Varying a minibinder against ribosomal protein bS20

A leucine on a helical face otherwise rich in lysine and arginine marked the site studied here. It belonged to the target, small ribosomal subunit protein bS20, which binds ribosomal RNA in bacteria.

Target sequence: MANTKSALKRVQISERNRLRNKAYKSAVRTLIKKCLVAVSAYGANPSPEGLESAQQALSEAYSKIDKAVKRNVLHRNNGARKKAGLAKALQKVSQAS

Starting binder, 63 residues: SLRAEALRRIRESRARLGPEHFSFFNVLEDTVLEAEEPDEPEEQRFFLEMGADAEAYARAKLY

Folding the sequences together gives this model.
């Protein structure tokens, strides 16, 4: 009984962590796609609203990627590559660079 | 497969443009390569959308 209670607690903690890691991976993928779509739309039709949308999506992706790296869901080098790539993609379509 | 098709569409679209556009396609490609198991319709749709996004980007830059 006491051993079963301890084992259940460990399983609950492990499941929570697994679900959290999965949520980070899924959110990173979704935010990257959202950012690239916003970058593409801005590049095709420049507008203040489009730029703001792309910048917001970039910020959201950055935040989630950093958290995923901190949680060891993504390797540090992978996270840095993703962030640099997204920022450069927006920079290039902005033509202000 | 849908993954391989997405990669081919991304790579072909990138080849139509100059290097200043490569970051967009490289991020798309990495995202597709990192997607592990296309078991469900939502995952399959993701691959189709990534390929389509690559082609739309290239189309907008060629006109």
């Amino acid at each position: 009984m006491a051993n079963t209670k301890s084992a259940l607690k460990r399983v609950q903690i492990s499941e929570r962590n697994r679900l959290r890691n999965k949520a980070y991976k899924s959110a990173v993928r979704t935010l990257i796609k959202k950012c690239l779509v916003a970058v593409s739309a801005y590049g095709a039709n420049p507008s203040p609203e489009g730029l703001e949308s792309a910048q917001q999506a970039l910020s959201e992706a950055y935040s989630k990627i950093d958290k995923a790296v901190k949680r060891n869901v993504l390797h540090r080098n992978n996270g840095a590559r993703k962030k640099a790539g997204l920022a450069k993609a927006l920079q290039k379509v902005s033509q202000a660079s | 497969s849908l993954r391989a098709e997405a990669l081919r569409r991304i790579r072909e679209s990138r080849a139509r443009l100059g290097p200043e556009h490569f970051s967009f396609f490289n991020v798309l490609e990495d995202t597709v390569l990192e997607a592990e198991e296309p078991d469900e319709p939502e995952e399959q749709r993701f691959f189709l959308e990534m390929g389509a996004d690559a082609e739309a980007y290239a189309r907008a830059k060629l006109y």

In the starting model, that leucine, target Leu36, lay against Phe24, Val27 and Leu28 of the binder's second helix. Acidic side chains on the binder's second and third helices paired with target Arg29, Lys33, Arg81 and Lys82. All structures and binding changes described here came from computation, not measurement. Each trial altered the working design, meaning the best binder so far, and was judged against it.

Trial 1. Leu28Ala shortened a side chain on the binder's second helix that rested against target Leu36. The prediction was that, should this change be made, recognition of the target would deteriorate sharply. The variant could not be placed reliably on the target and was dropped. Alanine probably fell short of Leu36, leaving a gap in the hydrophobic packing.

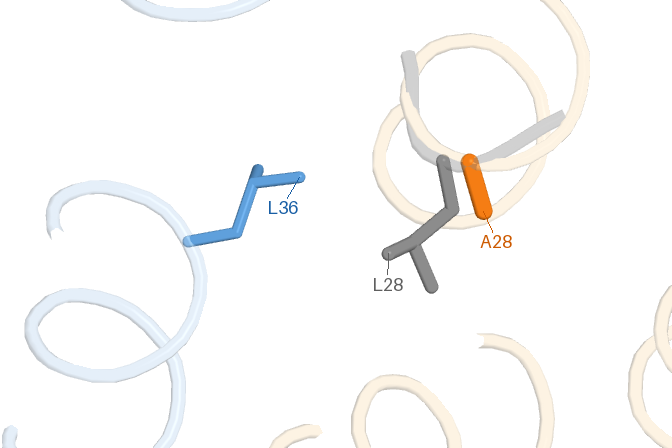
Leu28Ala is overlaid on the earlier pose beside target Leu36, with the old side chain gray, the new one orange and the target blue. In every panel, a dashed line is a polar contact in that particular model; a bond that most other predictions lack is treated as absent in the text.

Trial 2. Tyr57Phe removed the hydroxyl from a ring on the binder's third helix that touched target Ser40 and Val93. The change was flagged for a large predicted loss of affinity, so tyrosine stayed. Phenylalanine kept Ser40 but lost Val93, while binder Asp39 gained a salt bridge to target Lys22. The hydroxyl may have supplied reach or helped position the ring.

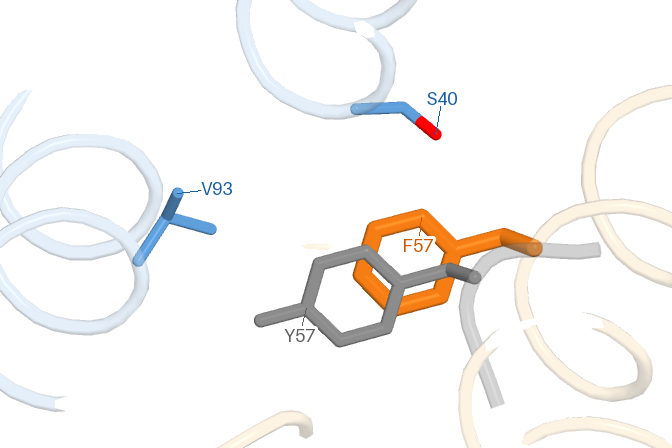
Tyr57Phe is shown with target Ser40 and Val93.

Trial 3. Thr31Val changed a second-helix residue lying against target Arg29, and Lys61Met replaced a third-helix lysine that touched target Gly43 and hydrogen-bonded to its backbone. Engineered into the working design, the pair tightened predicted binding, and both were carried forward. Val31 kept Arg29 and added target Ile32. Met61 gave up the hydrogen bond but stayed against Gly43 and reached target Val93. Each apparently extended the hydrophobic contact, although neither could be credited separately.

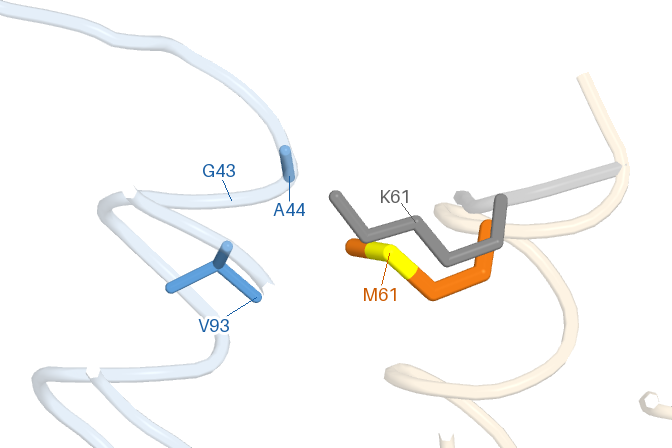
Lys61Met is shown with target Gly43, Ala44 and Val93.

Trial 4. Val27Thr and Glu34Asp both altered the binder's second helix. The valine had nestled against target Leu36, Gly85 and Leu86, while the glutamate had hydrogen-bonded to target Asn78 and paired with Lys82. As far as modelled binding went, the combination was highly detrimental. It gave no dependable bound arrangement and was set aside. Threonine may have buried a hydroxyl among nonpolar groups, and aspartate, one carbon shorter than glutamate, may have missed its partners.

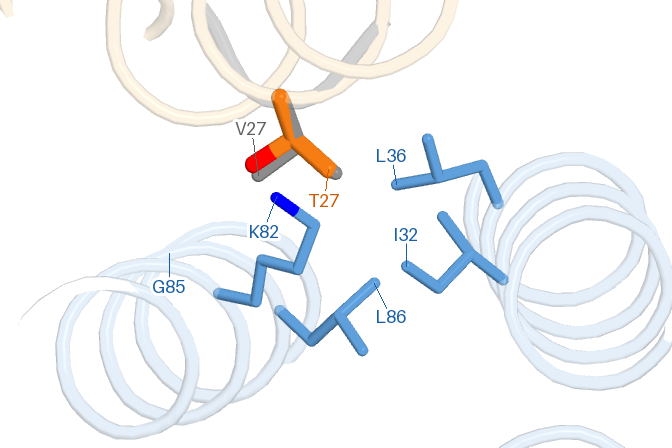
Val27Thr is overlaid on the earlier pose near target Ile32, Leu36, Gly85 and Leu86.

Trial 5. Ala60Met enlarged a small third-helix residue of the binder that sat against target Ala44. The variant behaved in the model as a severely compromised binder and was not kept. Its position shifted, Met60 found no lasting partner, and binder Met61 lost target Val93. The close approach of two alanines probably left too little room for methionine.

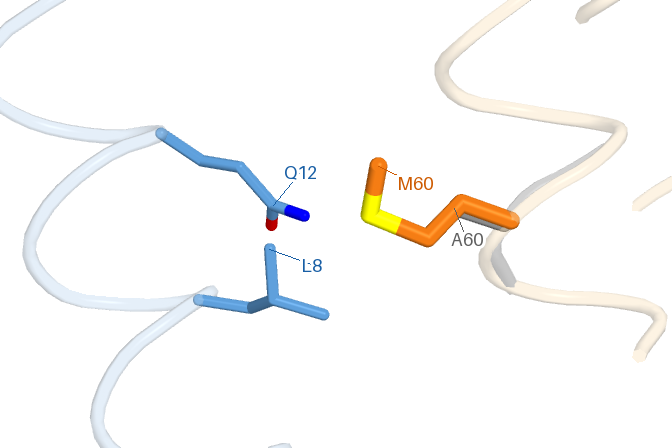
Ala60Met is shown with target Leu8 and Gln12, with the old binder overlaid on the new pose.

Trial 6. Glu20Arg and Ser23Lys put two positive charges on the binder's second helix. In the working design, Glu20 touched target Lys92, and Ser23 touched target Gly85 and Lys88. Were both changes made, recognition was expected to become far worse, so neither was adopted. No trustworthy complex emerged. Repulsion from the target's lysines was a plausible cause, as was crowding where the small serine had fitted.

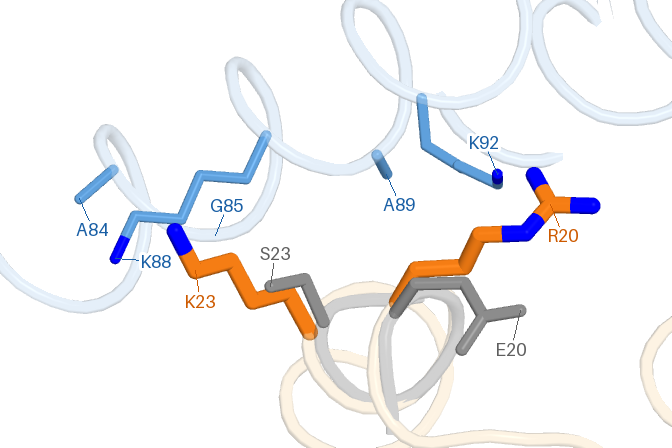
Ser23Lys and Glu20Arg are overlaid on the earlier pose near target Gly85, Lys88 and Lys92.

Trial 7. Phe24Gly removed the binder ring that covered target Leu36 and Ser40, while Met50Asp replaced a third-helix residue that only grazed target Lys33. The pair drew a flag for a steep drop in computed affinity and was discarded. The binder's placement became uncertain. Glycine could have both emptied the contact and destabilized the helix, though the aspartate may also have contributed.

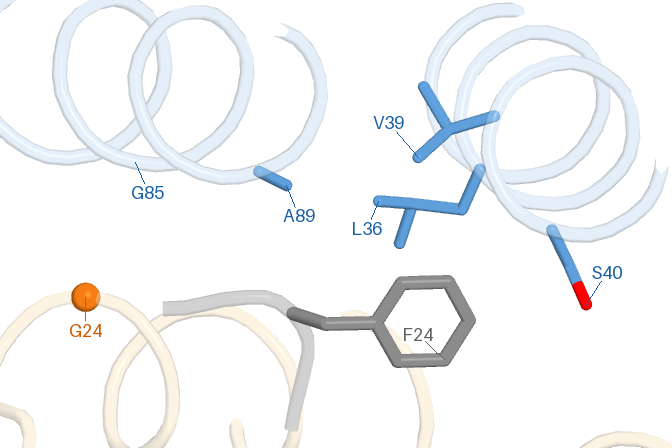
Phe24Gly is overlaid on the earlier pose near target Leu36, Val39 and Ser40.

Trial 8. Glu49Asn neutralized a third-helix residue that formed a salt bridge with target Lys33, and Met61Ile put a branched side chain where methionine met target Gly43 and Val93. Built into the working design, they greatly loosened predicted binding and were rejected. The model offered no reliable contacts. Asparagine could not replace the charge pair, and isoleucine perhaps lacked methionine's flexible reach.

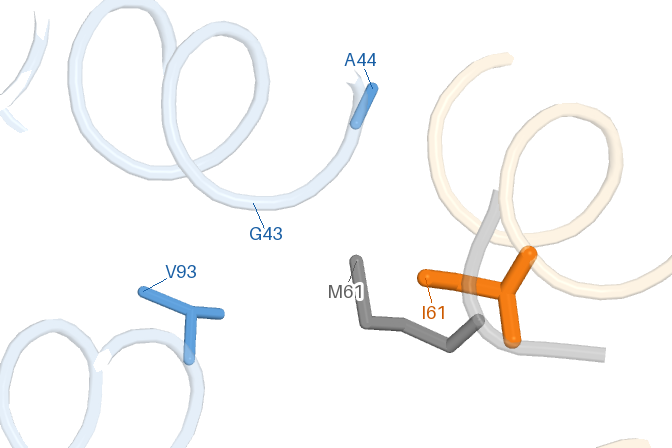
Met61Ile is shown with target Gly43, Ala44 and Val93.

Trial 9. Phe24Arg replaced the binder ring lying on target Leu36 and Ser40, and Glu49Tyr replaced the acidic partner of target Lys33. For computed binding, the pair was strongly detrimental, and the working design stood. No convincing docked position was found. Arginine probably suited the leucine surface poorly, and both changes made the binder less negative opposite a positive target.

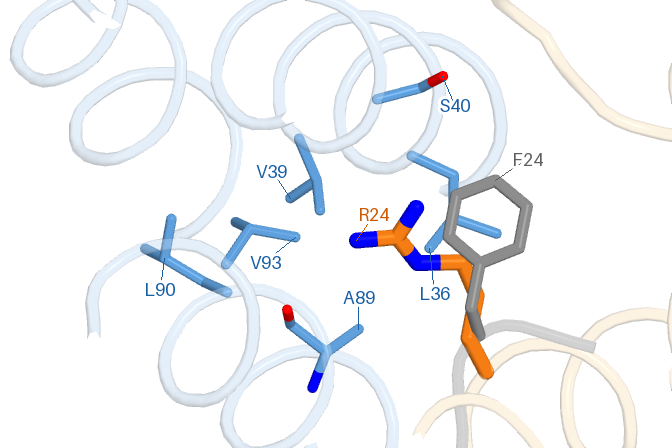
Phe24Arg is overlaid on the earlier pose near target Leu36, Ser40 and Ala89.

Trial 10. Phe46Glu put an acid on the binder's third helix, where a ring had leaned on target Arg29 and Lys33. This variant behaved in the prediction as an improved binder and became the working design. Glu46 formed a salt bridge with Arg29, hydrogen-bonded to target Thr30 and still touched Lys33. Binder Val27 also gained target Ile32, and binder Phe47 and Met50 settled against Arg29. An acid apparently complemented the two basic neighbours better than a ring, and may have let nearby side chains sit closer.

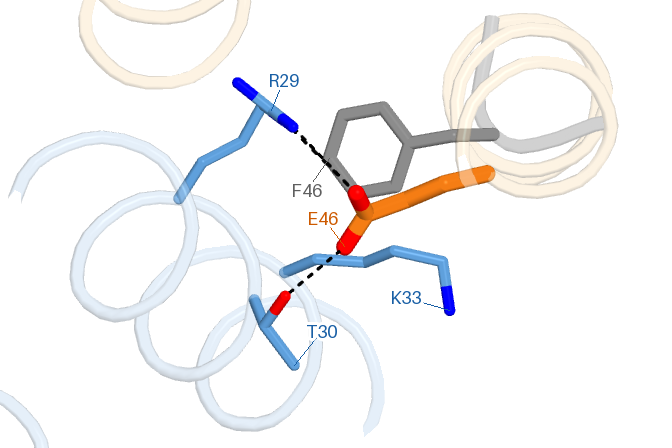
Phe46Glu is shown with target Arg29, Thr30 and Lys33.

Trial 11. Glu49Trp exchanged the binder's salt bridge to target Lys33 for a bulky ring, and Met61Gln made the side chain facing target Gly43 and Val93 polar. Should both be introduced, the model indicated, recognition would deteriorate markedly. The variant lacked a credible bound structure and went no further. The missing charge, the added bulk or an amide beside valine could each have been responsible.

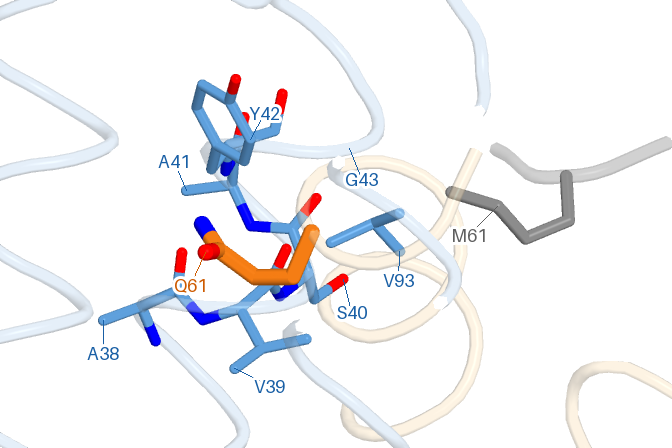
Met61Gln is overlaid on the earlier pose near target Val39, Gly43 and Val93.

Trial 12. Val31Asp and Phe47Arg placed charges at two binder positions that touched target Arg29, with Val31 also meeting target Ile32. These changes were flagged for a major loss of predicted affinity and left behind. How the variant would sit was unresolved. Although an acid near arginine can be favorable, this one probably faced nonpolar Ile32 as well, while Arg47 may have repelled Arg29.

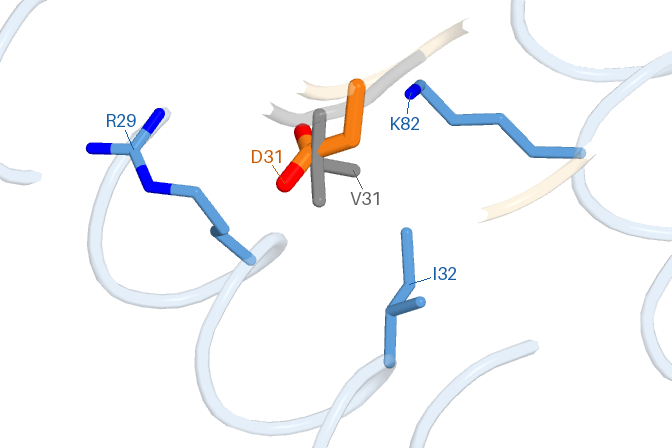
Val31Asp is shown with target Arg29, Ile32 and Lys82.

Trial 13. Val31Ser made the binder residue against target Arg29 and Ile32 smaller and polar, while Ala56Leu enlarged a third-helix residue with no consistent target contact. Introduced into the working design, the pair loosened modelled binding substantially and was not retained. The binder moved, with Ser31 just brushing target Lys22 and Leu56 meeting target Ala7. Losing the valine may have freed the helix, or the leucine may have encouraged another placement.

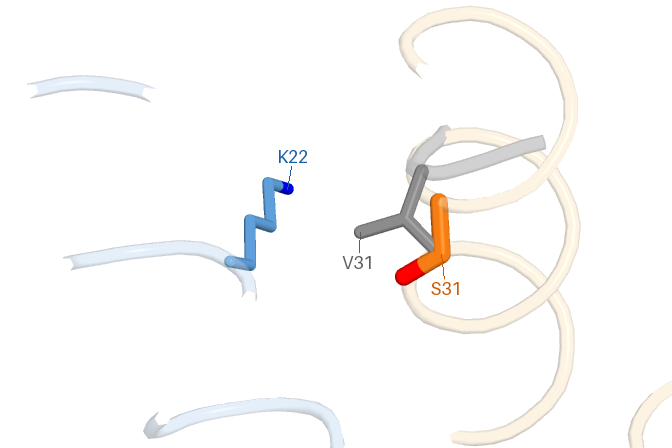
Val31Ser is shown with target Lys22, with the old binder overlaid on the new pose.

Trial 14. Tyr57Gln swapped the binder ring spanning target Ser40 and Val93 for a flexible amide. As far as predicted binding went, the change was very detrimental, and tyrosine remained. No well-defined complex resulted. Since phenylalanine had also fared poorly, neither a ring nor a polar group seemed sufficient alone, and tyrosine offered both.

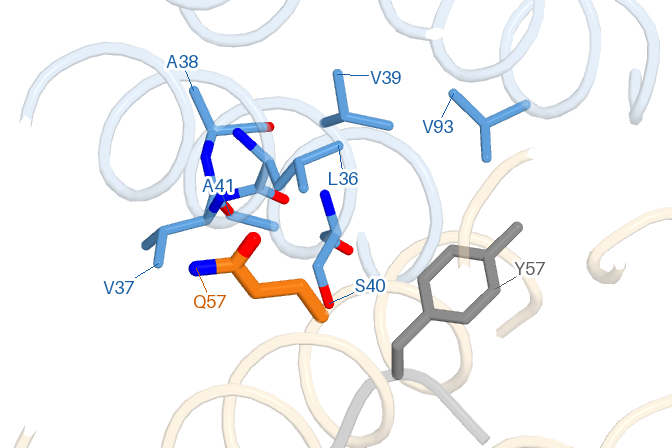
Tyr57Gln is overlaid on the earlier pose near target Leu36, Ser40 and Val93.

Trial 15. Met50Asp came alone this time, at a binder position that now lay against both target Arg29 and Lys33. The variant was modelled as a much weaker binder, so methionine was kept. The binder adopted a different orientation, with Asp50 scarcely reaching Lys33. Methionine had probably packed along the hydrocarbon stems of the basic side chains, something a short acid could not do despite its complementary charge.

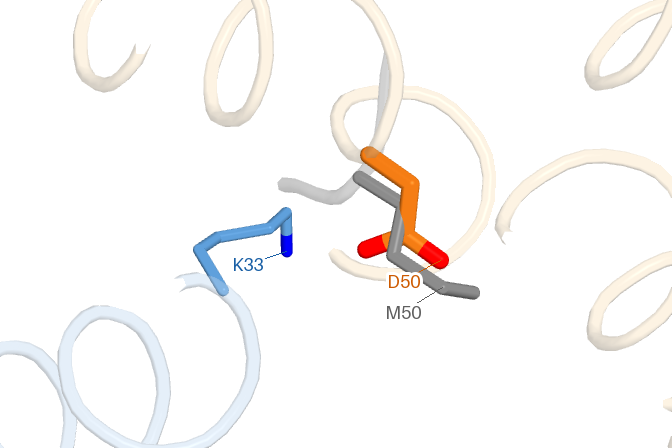
Met50Asp is shown with target Lys33, with the old binder overlaid on the new pose.

Trial 16. Phe24Val put a smaller hydrophobic side chain where the binder covered target Leu36 and Ser40. Were it made, recognition was predicted to fall steeply, and phenylalanine stayed. Val24 touched target Ala89 instead. Binder Ser23 lost target Gly85 and Lys88, and binder Val27 traded Gly85 for Lys82. New contacts from the third helix to target Thr30 and Val37 did not compensate. Consistent with the glycine and arginine variants, the position seemed to need a large nonpolar surface.

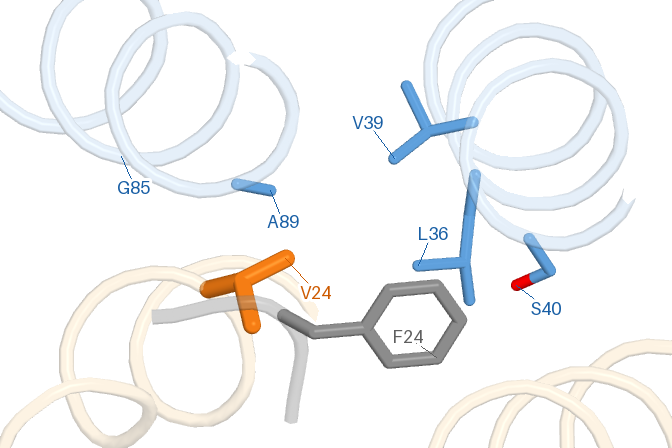
Phe24Val is shown with target Leu36, Ser40, Gly85 and Ala89.

Trial 17. Phe47Lys replaced the binder ring resting on target Arg29 with a positive side chain. The flag here was for a large loss of computed affinity, and the change was dropped. Lys47 held no stable target contact. Binder Glu46 lost its hydrogen bond to target Thr30 and its packing against Lys33, and binder Val27 lost target Ile32, although contacts appeared with target Ala89 and Lys22. As with arginine at this position, lost packing and charge repulsion were likely contributors.

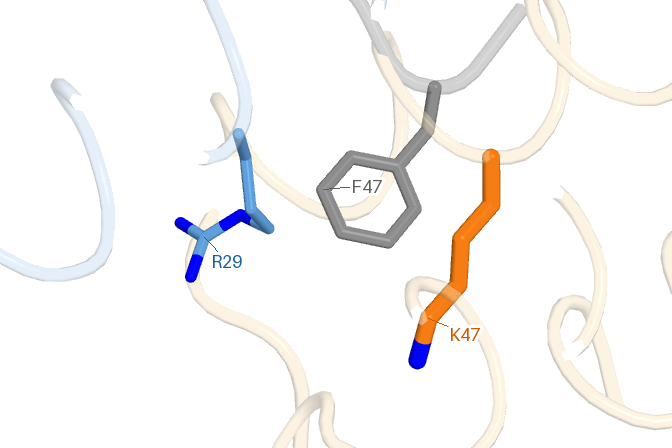
Phe47Lys is shown with target Arg29.

The best design overall came from trial 10 and carried Thr31Val, Phe46Glu and Lys61Met. It was predicted to bind far better than the start, with a confidently modelled interface.

Final binder: SLRAEALRRIRESRARLGPEHFSFFNVLEDVVLEAEEPDEPEEQREFLEMGADAEAYARAMLY

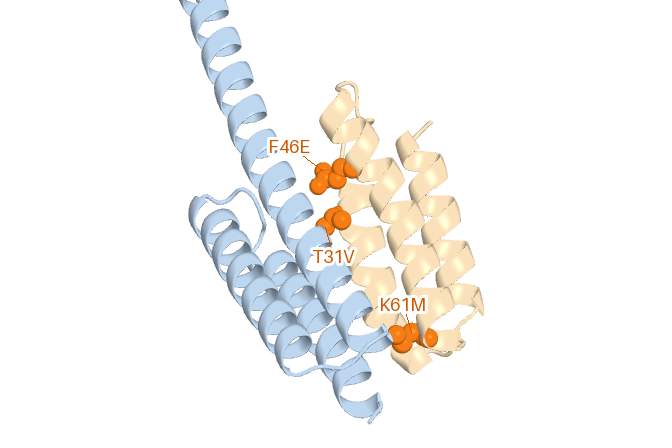
The final complex is shown with the target pale blue, the binder pale orange and the side chains that differ from the start as orange spheres.

For this target, the predictions favored a hydrophobic core bordered by acids. Binder Phe24, Val27 and Leu28 surrounded target Leu36, and Val31 extended that patch to target Ile32. On the binder's third helix, the preferred residues were nonpolar Phe47 and Met50 against target Arg29, tyrosine at 57, a small residue at 60 and methionine at 61, although positions 31 and 61 were only varied in combination with other changes.

Around that core, binder Glu43 and Glu46 paired with target Arg29, and Glu49 with target Lys33. Binder Asp30 paired with target Arg81 and Lys82, Glu34 with target Lys82, and loop residue Glu36 with target Arg18. The predictions argued against shrinking the core side chains or making them polar, crowding position 60, and setting positive charges opposite the target's own. They favored an added acid only in the right place: glutamate helped at binder position 46, whereas aspartate one helical turn away, at 50, was far worse than methionine.